Redesigning a nanobody against an ester cyclase

The target is an ester cyclase from the Terrabacteria group, possibly a single domain of it: MDAHRNKQNLQRLYDEVMNDHRVDAADELITPDRPDHDPNLPPEFTEGREGFKRLFEMFIEAFPDLSFRNEHMVAEGDLVAAHSLMRGTHRGAFMGIPPTGRSFSVYASDVCRFTDDGLISEHWGVFDMGSLMGQLGVSPPDRA

The starting nanobody is: EVQLVESGGGLVQAGGSLRLSCVASGIILGGWGTAWYRQPPGNERDWVATIFQEYTGYADSVKGRFTVSRDNAKNTLYLQMNSLEPEDTATYYCWDFSHNIWGQGTLVTVSS

Here is the predicted structure of the unmutated complex.
């Protein structure tokens, strides 16, 4: 077990893919078939490494300045957990909503399992989508 | 085969109402957003409304008059259009974000 290496590799994902937007760098960091256990993601975004890449490309298109700042990162066994601040400015269409020019700042959490070789092999994640949508000016649904 | 099929368009007088439906096959609607767009004659396709989980968003021109909703049991997206104006005349399309697919459109004509 190499928790220090695993933390470094998760930080590489944030630095190279999520902050520098070099999406293909995920090929060196994530196993091809990595499951994603976010219950709100459609299957097209949970289908392994390529699903992750599609999801992140959608976010980058909507928020070209998308960034993540890790606030905390802890490791135990083959798991690493990160708590981060996610920011962006709405400059492209997001789920059909035309750009508003508004910015958002929300928290995200990622828990990743690692192989013995230091690749991300499993992911549990959330981010505060409700707050993001509110900050972009999308109204909550009316209760029926 | 993956399809979205809109229906419910037609000719209606100003002040009237219509309900559009978009039935999906080959995919399950929901999750990360489905939307209505419209294309007025001679113009580009404009966003009308999005539904994402429990959240909805509307173009300013339709707020208070149009309501987007979804029936998960029927795998169907709806657009309730009230207080219709001639400027609402367009072909209305549904769109699924996750699969980036469009329906064929349904024509709505609002006469004065």
């Amino acid at each position: 077990m190499d928790a220090h290496r695993n933390k470094q590799n998760l930080q590489r994902l944030y630095d190279e893919v999520m902050n520098d937007h070099r999406v293909d760098a995920a090929d060196e960091l994530i196993t091809p078939d990595r499951p994603d256990h976010d219950p709100n993601l459609p299957p097209e975004f949970t289908e392994g490494r390529e699903g992750f890449k599609r999801l992140f490309e959608m976010f980058i298109e909507a928020f070209p300045d998308l960034s993540f700042r890790n606030e905390h990162m802890v490791a135990e066994g083959d798991l690493v957990a990160a708590h981060s601040l996610m920011r962006g400015t709405h400059r492209g269409a997001f789920m059909g909503i035309p750009p508003t020019g508004r910015s958002f700042s929300v928290y995200a959490s990622d828990v990743c399992r690692f192989t013995d070789d230091g690749l991300i092999s499993e992911h549990w994640g959330v981010f505060d989508m409700g707050s993001l949508m509110g900050q972009l000016g999308v109204s909550p649904p009316d209760r029926a | 085969e993956v399809q979205l099929v809109e229906s419910g368009g037609g000719l209606v007088q100003a002040g009237g109402s219509l309900r559009l439906s978009c039935v999906a096959s080959g995919i399950i609607l929901g999750g990360w957003g489905t939307a209505w767009y419209r294309q007025p004659p001679g113009n580009e396709r404009d966003w009308v409304a999005t539904i994402f989980q429990e959240y909805t968003g509307y173009a300013d021109s339709v707020k208070g008059r149009f309501t987007v909703s979804r029936d998960n049991a029927k795998n169907t997206l709806y657009l309730q259009m009230n207080s219709l104006e001639p400027e609402d005349t367009a072909t209305y399309y549904c769109w699924d974000f996750s699969h980036n697919i469009w329906g064929q459109g349904t024509l709505v004509t609002v006469s004065s």

All structures and binding effects described here are computed predictions, not laboratory measurements.

The first candidate changes the nanobody's glycine 33 to arginine in CDR1 and tryptophan 95 to phenylalanine in CDR3 (numbering is sequential along each chain). Gly33 only grazes the target's Met95, while Trp95 rests against that methionine and the adjacent Gly96. Computed binding goes down sharply, so the starting design remains the current lead. The model finds no reliable bound arrangement. Arginine may be too large and charged for this spot, but either replacement could be responsible.

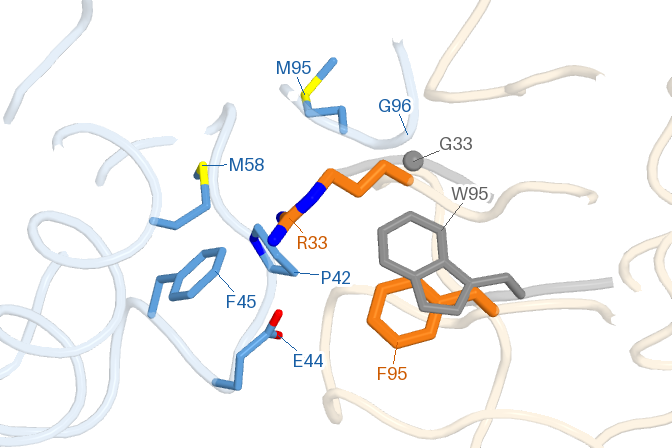
Glycine 33 to arginine and tryptophan 95 to phenylalanine near target Met95 and Gly96, with old side chains gray, new ones orange and target residues blue. The close-ups each come from a single predicted structure, whose polar contacts are dashed; the text counts only contacts that most of the models share.

The next candidate pairs glycine 33 to alanine with tyrosine 55 to methionine in CDR2, where the tyrosine touches target Gly130, Pro140 and Pro141. It ranks higher and becomes the current lead. Ala33 now sits against target Met95, and Met55 meets target Gly130, Met133, Val138 and Ser139. A methyl group may fill a small gap, and a flexible methionine may suit this largely nonpolar surface, though their contributions cannot be separated.

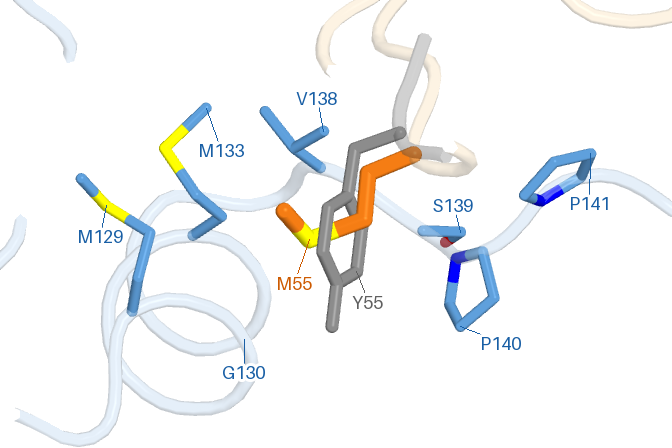
Tyrosine 55 to methionine, with target Gly130, Met133 and Val138 through Pro141.

On that lead comes threonine 56 to tyrosine, at a CDR2 position whose backbone hydrogen-bonds to the backbone of target Ser139. Computed binding is essentially unchanged, and threonine stays. Tyr56 touches target Pro140, and the binder's Tyr58 gains a backbone bond to target Val138, but the Ser139 bond and some methionine contacts disappear. The gains and losses plausibly cancel.

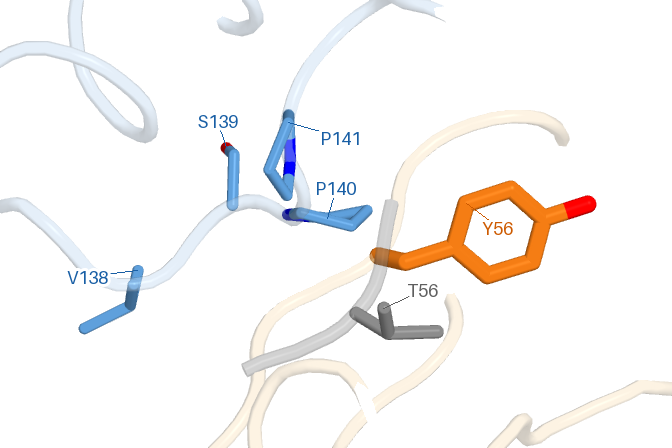
Threonine 56 to tyrosine beside target Val138 through Pro141.

Phenylalanine 52 to leucine is then combined with threonine 56 to asparagine. The CDR2 phenylalanine lies against the target's Met95, Met129 and Met133. The result is a poorer predicted binder and is set aside. Leu52 reaches the same methionines and Asn56 keeps the backbone bond, although the binder loses some contact with target Gly96 and Ile97. Aromatic rings pair well with methionine sulfur, which may be what leucine lacks, but asparagine could also contribute.

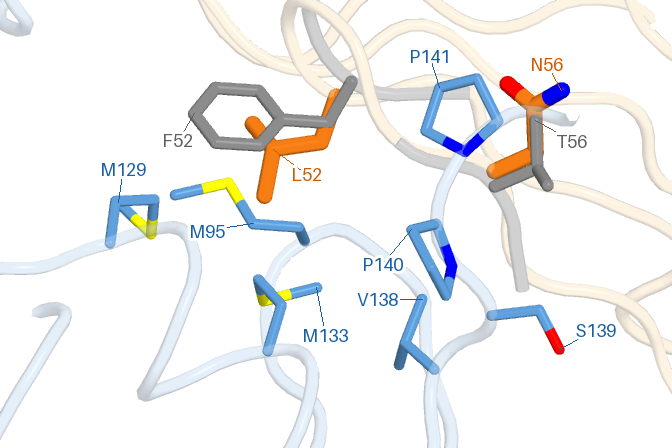
Phenylalanine 52 to leucine and threonine 56 to asparagine, with target Met95, Met129, Met133 and Ser139.

In CDR3, serine 98 to leucine replaces a residue that scarcely reaches target Pro42 and Glu44. This is predicted to boost binding greatly, and it joins the current lead. Leu98 settles against both residues, probably covering the proline ring and the nonpolar stem of the glutamate as serine cannot. Contacts also shift elsewhere, including a new hydrogen bond from binder Lys63 to the backbone of target Gly137.

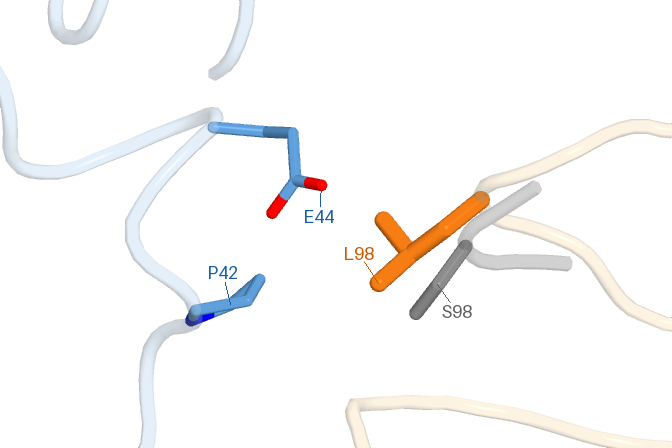
Serine 98 to leucine beside target Pro42 and Glu44.

Back in CDR2, glycine 57 to phenylalanine adds a ring where the binder only brushes target Met133 and Val138. The candidate ranks lower. Phe57 touches both, along with target Ile97 and Ser139, while the binder's Lys63 loses its hydrogen bond. Extra contact need not mean a better fit, and the ring may be crowding a narrow space.

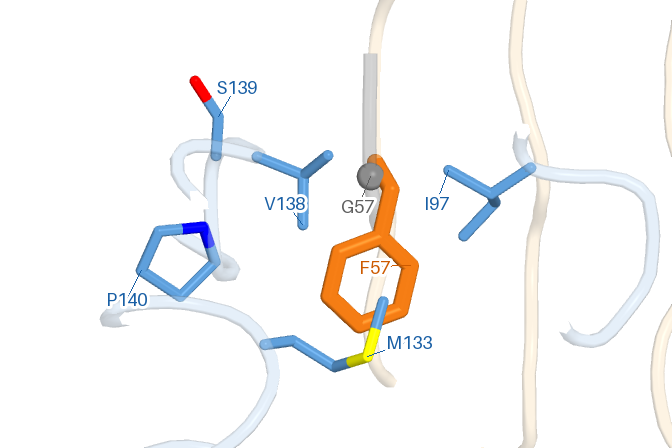
Glycine 57 to phenylalanine among target Ile97, Met133, Val138 and Ser139.

Glycine 57 to isoleucine puts a branched aliphatic side chain in the same place. Computed binding goes down, and glycine stays. Ile57 meets target Ile97 and Val138, but binder Thr50 loses its hydrogen bond to the backbone of target Met95, and framework residues Tyr37 and Trp47 lose their packing against target Gly96. Bulk here seems to disturb the neighboring interface.

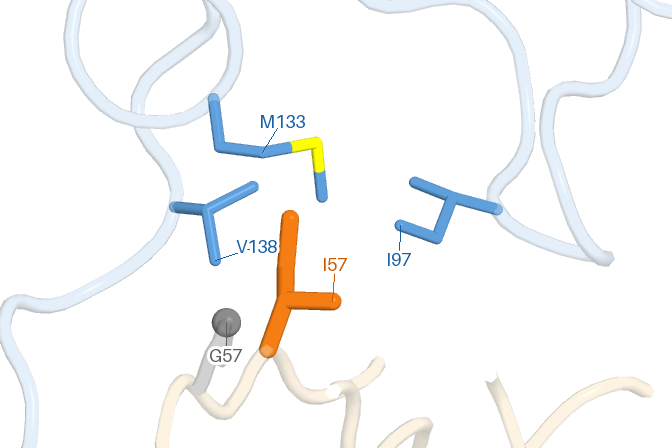
Glycine 57 to isoleucine, with target Ile97, Met133 and Val138.

Another candidate combines glycine 57 to proline with leucine 98 to tyrosine, replacing the side chain that covers target Pro42 and Glu44. By the model, it is far less likely to bind. Pro57 contacts target Ile97 and Val138, while Tyr98 retains only the glutamate. Uncovering target Pro42 and constraining the CDR2 backbone could both be costly.

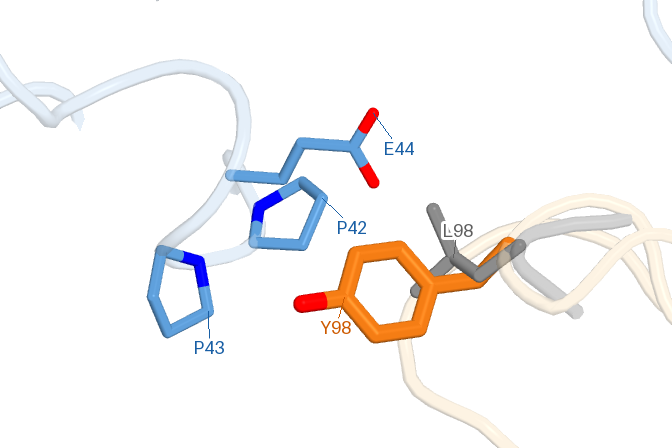
Leucine 98 to tyrosine near target Pro42, Pro43 and Glu44.

Next are threonine 56 to leucine and tyrosine 58 to valine, both in CDR2. In the current lead, Thr56 makes only glancing contact, whereas Tyr58 leans on target Pro140 and shares a backbone hydrogen bond with target Val138. The pair is predicted to diminish binding. Leu56 bonds through its backbone to target Ser139 and touches Pro141, but Val58 makes no lasting contact. Losing the ring against proline is a plausible cause.

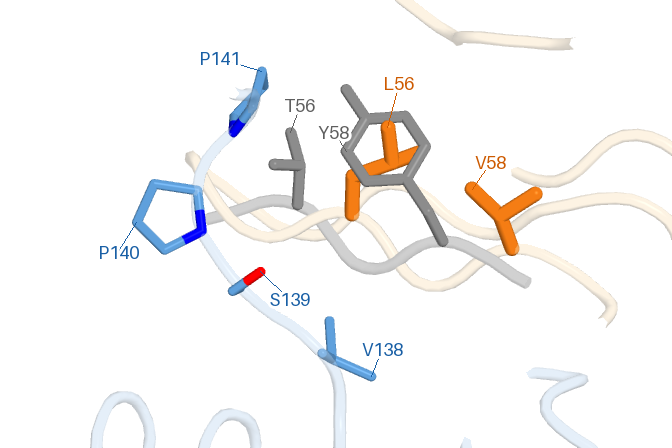
Threonine 56 to leucine and tyrosine 58 to valine along target Val138 through Pro141.

The same positions then take threonine 56 to methionine and tyrosine 58 to serine. This candidate ranks lower than the current lead. Met56 makes the contacts that leucine made, and Ser58 has no stable partner on the target. Since position 56 tolerated tyrosine earlier, removal of Tyr58 is the likelier problem in both pairs, although it is never tested alone.

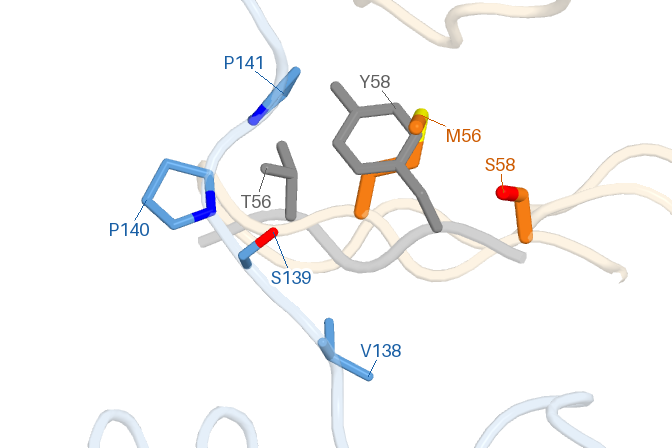
Threonine 56 to methionine and tyrosine 58 to serine along target Val138 through Pro141.

Glycine 57 to leucine comes with leucine 98 to valine, shortening the side chain over target Pro42 and Glu44. Computed binding goes down steeply. Val98 still reaches both, and Leu57 meets target Ile97 and Val138. As with isoleucine at 57, the Thr50 hydrogen bond and the framework packing against target Gly96 are lost. That suggests crowding again, perhaps compounded by valine's shorter reach.

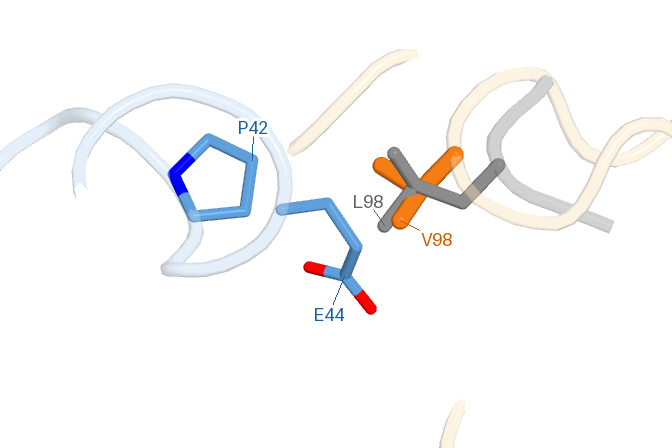
Leucine 98 to valine beside target Pro42 and Glu44.

Glycine 57 to serine is paired with phenylalanine 97 to asparagine, at a CDR3 position whose ring contacts target Phe45, Met58 and Met95. This is a better predicted binder, and both replacements enter the current lead. Ser57 fits against target Ile97 and Val138, and binder Thr50 gains packing against target Met95 and Ile97. Asn97 only skims the methionines. Serine may be small enough to add contact without crowding, but the contacts do not explain why losing the ring is tolerated, and neither replacement can take sole credit.

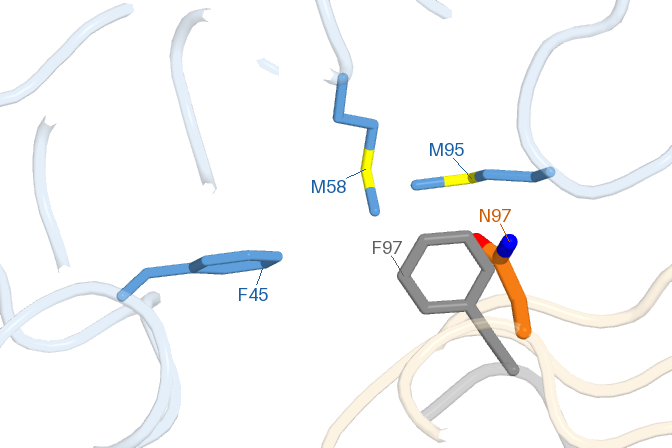
Phenylalanine 97 to asparagine, with target Phe45, Met58 and Met95.

From there, CDR2 receives glutamate 54 to leucine and serine 57 to proline. Glu54 touches target Pro141, and Ser57 touches target Ile97 and Val138. The candidate ranks lower. Pro57 keeps the serine's partners, but Leu54 has no consistent contact, and the binder's Thr50 and Phe52 lose packing. Proline may distort the loop, and the lost glutamate contact may matter too.

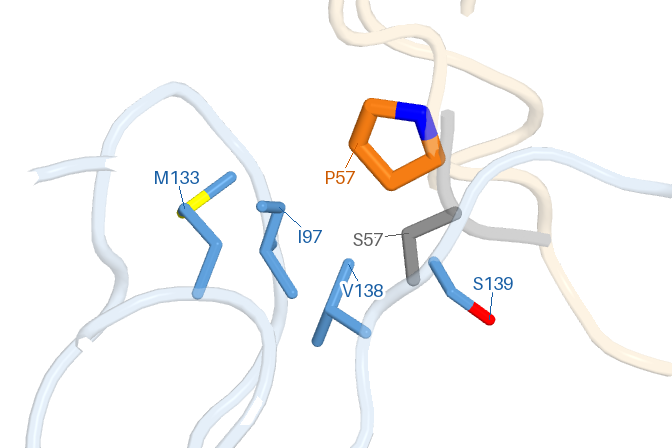
Serine 57 to proline near target Ile97, Met133, Val138 and Ser139.

Phenylalanine 52 to leucine, facing the target's methionine cluster, is now tried with serine 57 to threonine. The model makes this candidate less likely to bind. Leu52 keeps target Met95 but loses Met129 and Met133, while Thr57 touches what serine did. Poorer coverage of the methionines is a reasonable explanation, though threonine's branch may add to the cost.

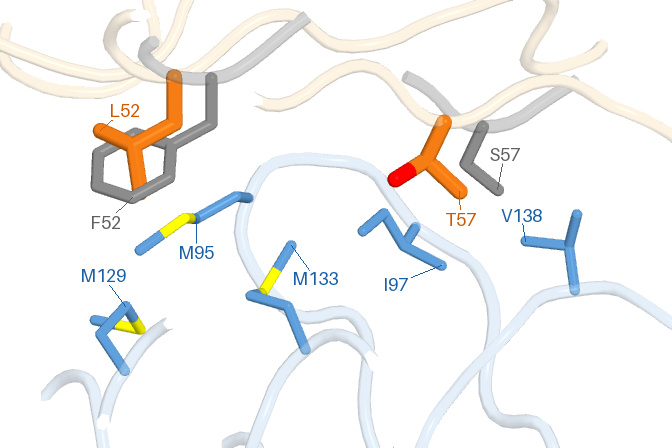
Phenylalanine 52 to leucine and serine 57 to threonine, with target Met95, Ile97, Met129, Met133 and Val138.

Methionine 55 to tryptophan accompanies serine 57 to phenylalanine. In the current lead, Met55 rests against target Met133. Computed binding goes down. Trp55 adds contact with target Ser139, Pro140 and Pro141, and Phe57 adds target Met133, but binder Thr56 loses its backbone bond to that serine. The rings may push the backbones apart, and phenylalanine at 57 has already ranked lower on its own.

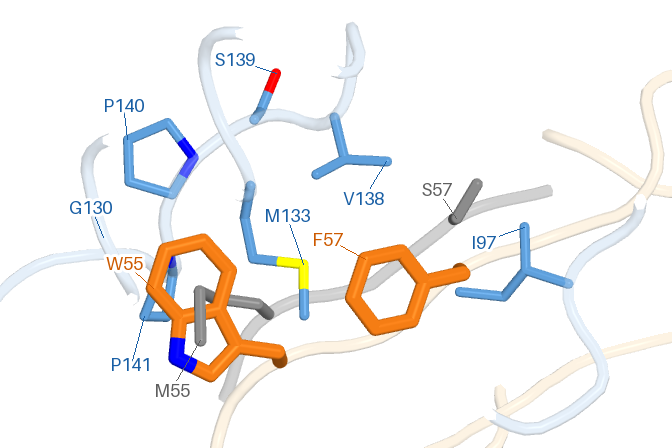
Methionine 55 to tryptophan and serine 57 to phenylalanine, with target Ile97, Met133 and Val138 through Pro141.

In CDR1, tryptophan 32 to glutamine replaces a ring nestled among target Leu41, Pro42, Phe45, Met58 and Met95. The candidate is a much poorer predicted binder and is dropped. Gln32 holds no stable contact, and several CDR2 contacts vanish as well. The tryptophan probably anchors the nanobody in a hydrophobic pocket that a smaller, polar side chain cannot fill.

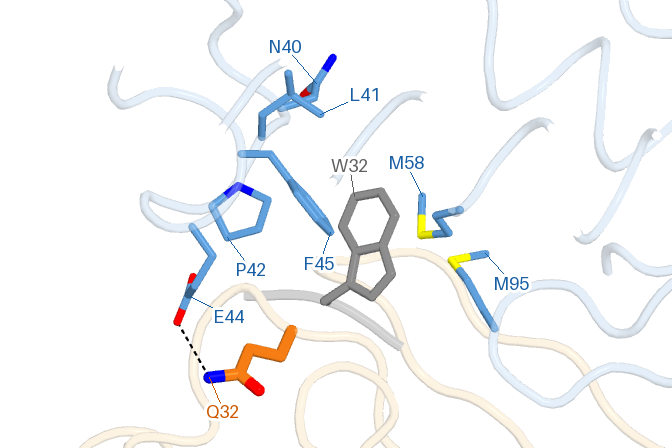
Tryptophan 32 to glutamine among target Leu41, Pro42, Phe45, Met58 and Met95.

The best design overall carries glycine 33 to alanine, tyrosine 55 to methionine, glycine 57 to serine, phenylalanine 97 to asparagine and serine 98 to leucine. It ranks far higher than the starting nanobody, and its interface is predicted with confidence.

Its sequence is: EVQLVESGGGLVQAGGSLRLSCVASGIILGGWATAWYRQPPGNERDWVATIFQEMTSYADSVKGRFTVSRDNAKNTLYLQMNSLEPEDTATYYCWDNLHNIWGQGTLVTVSS

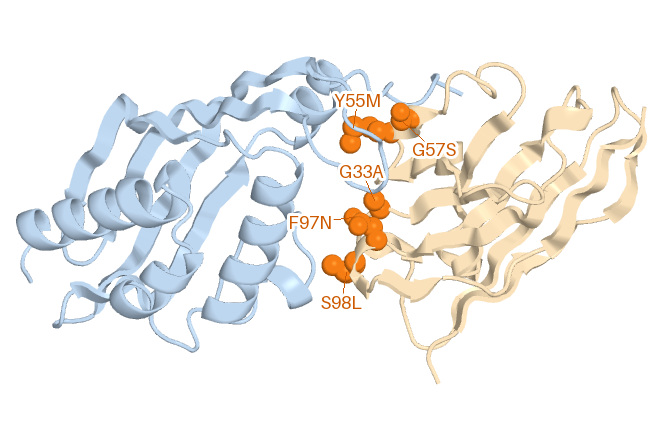
The final complex, with the target pale blue, the binder pale orange and side chains that differ from the start as orange spheres.

Against this target, the predictions favor well-sized hydrophobic side chains over a surface rich in methionine and proline. The clearest cases are the binder's Trp32, in the pocket around target Phe45, and Leu98, over target Pro42 and Glu44. Paired replacements also support keeping aromatic Phe52 against the methionines and Tyr58 against target Pro140. Small Ala33 with flexible Met55 is favored as a pair, as is Ser57 with Asn97. The modelled interface further rests on binder Tyr37, Trp47, Thr50 and Trp95 along the target loop from Met95 to Pro98, and on hydrogen bonds from His99 to target Glu44 and from the Thr56 backbone to target Ser139.

The predictions argue against glutamine at binder position 32, against combining Arg33 with Phe95, and against bulky, branched or rigid residues at 57. That position does best with a small residue, since larger ones tend to make their own contacts while their neighbors lose theirs.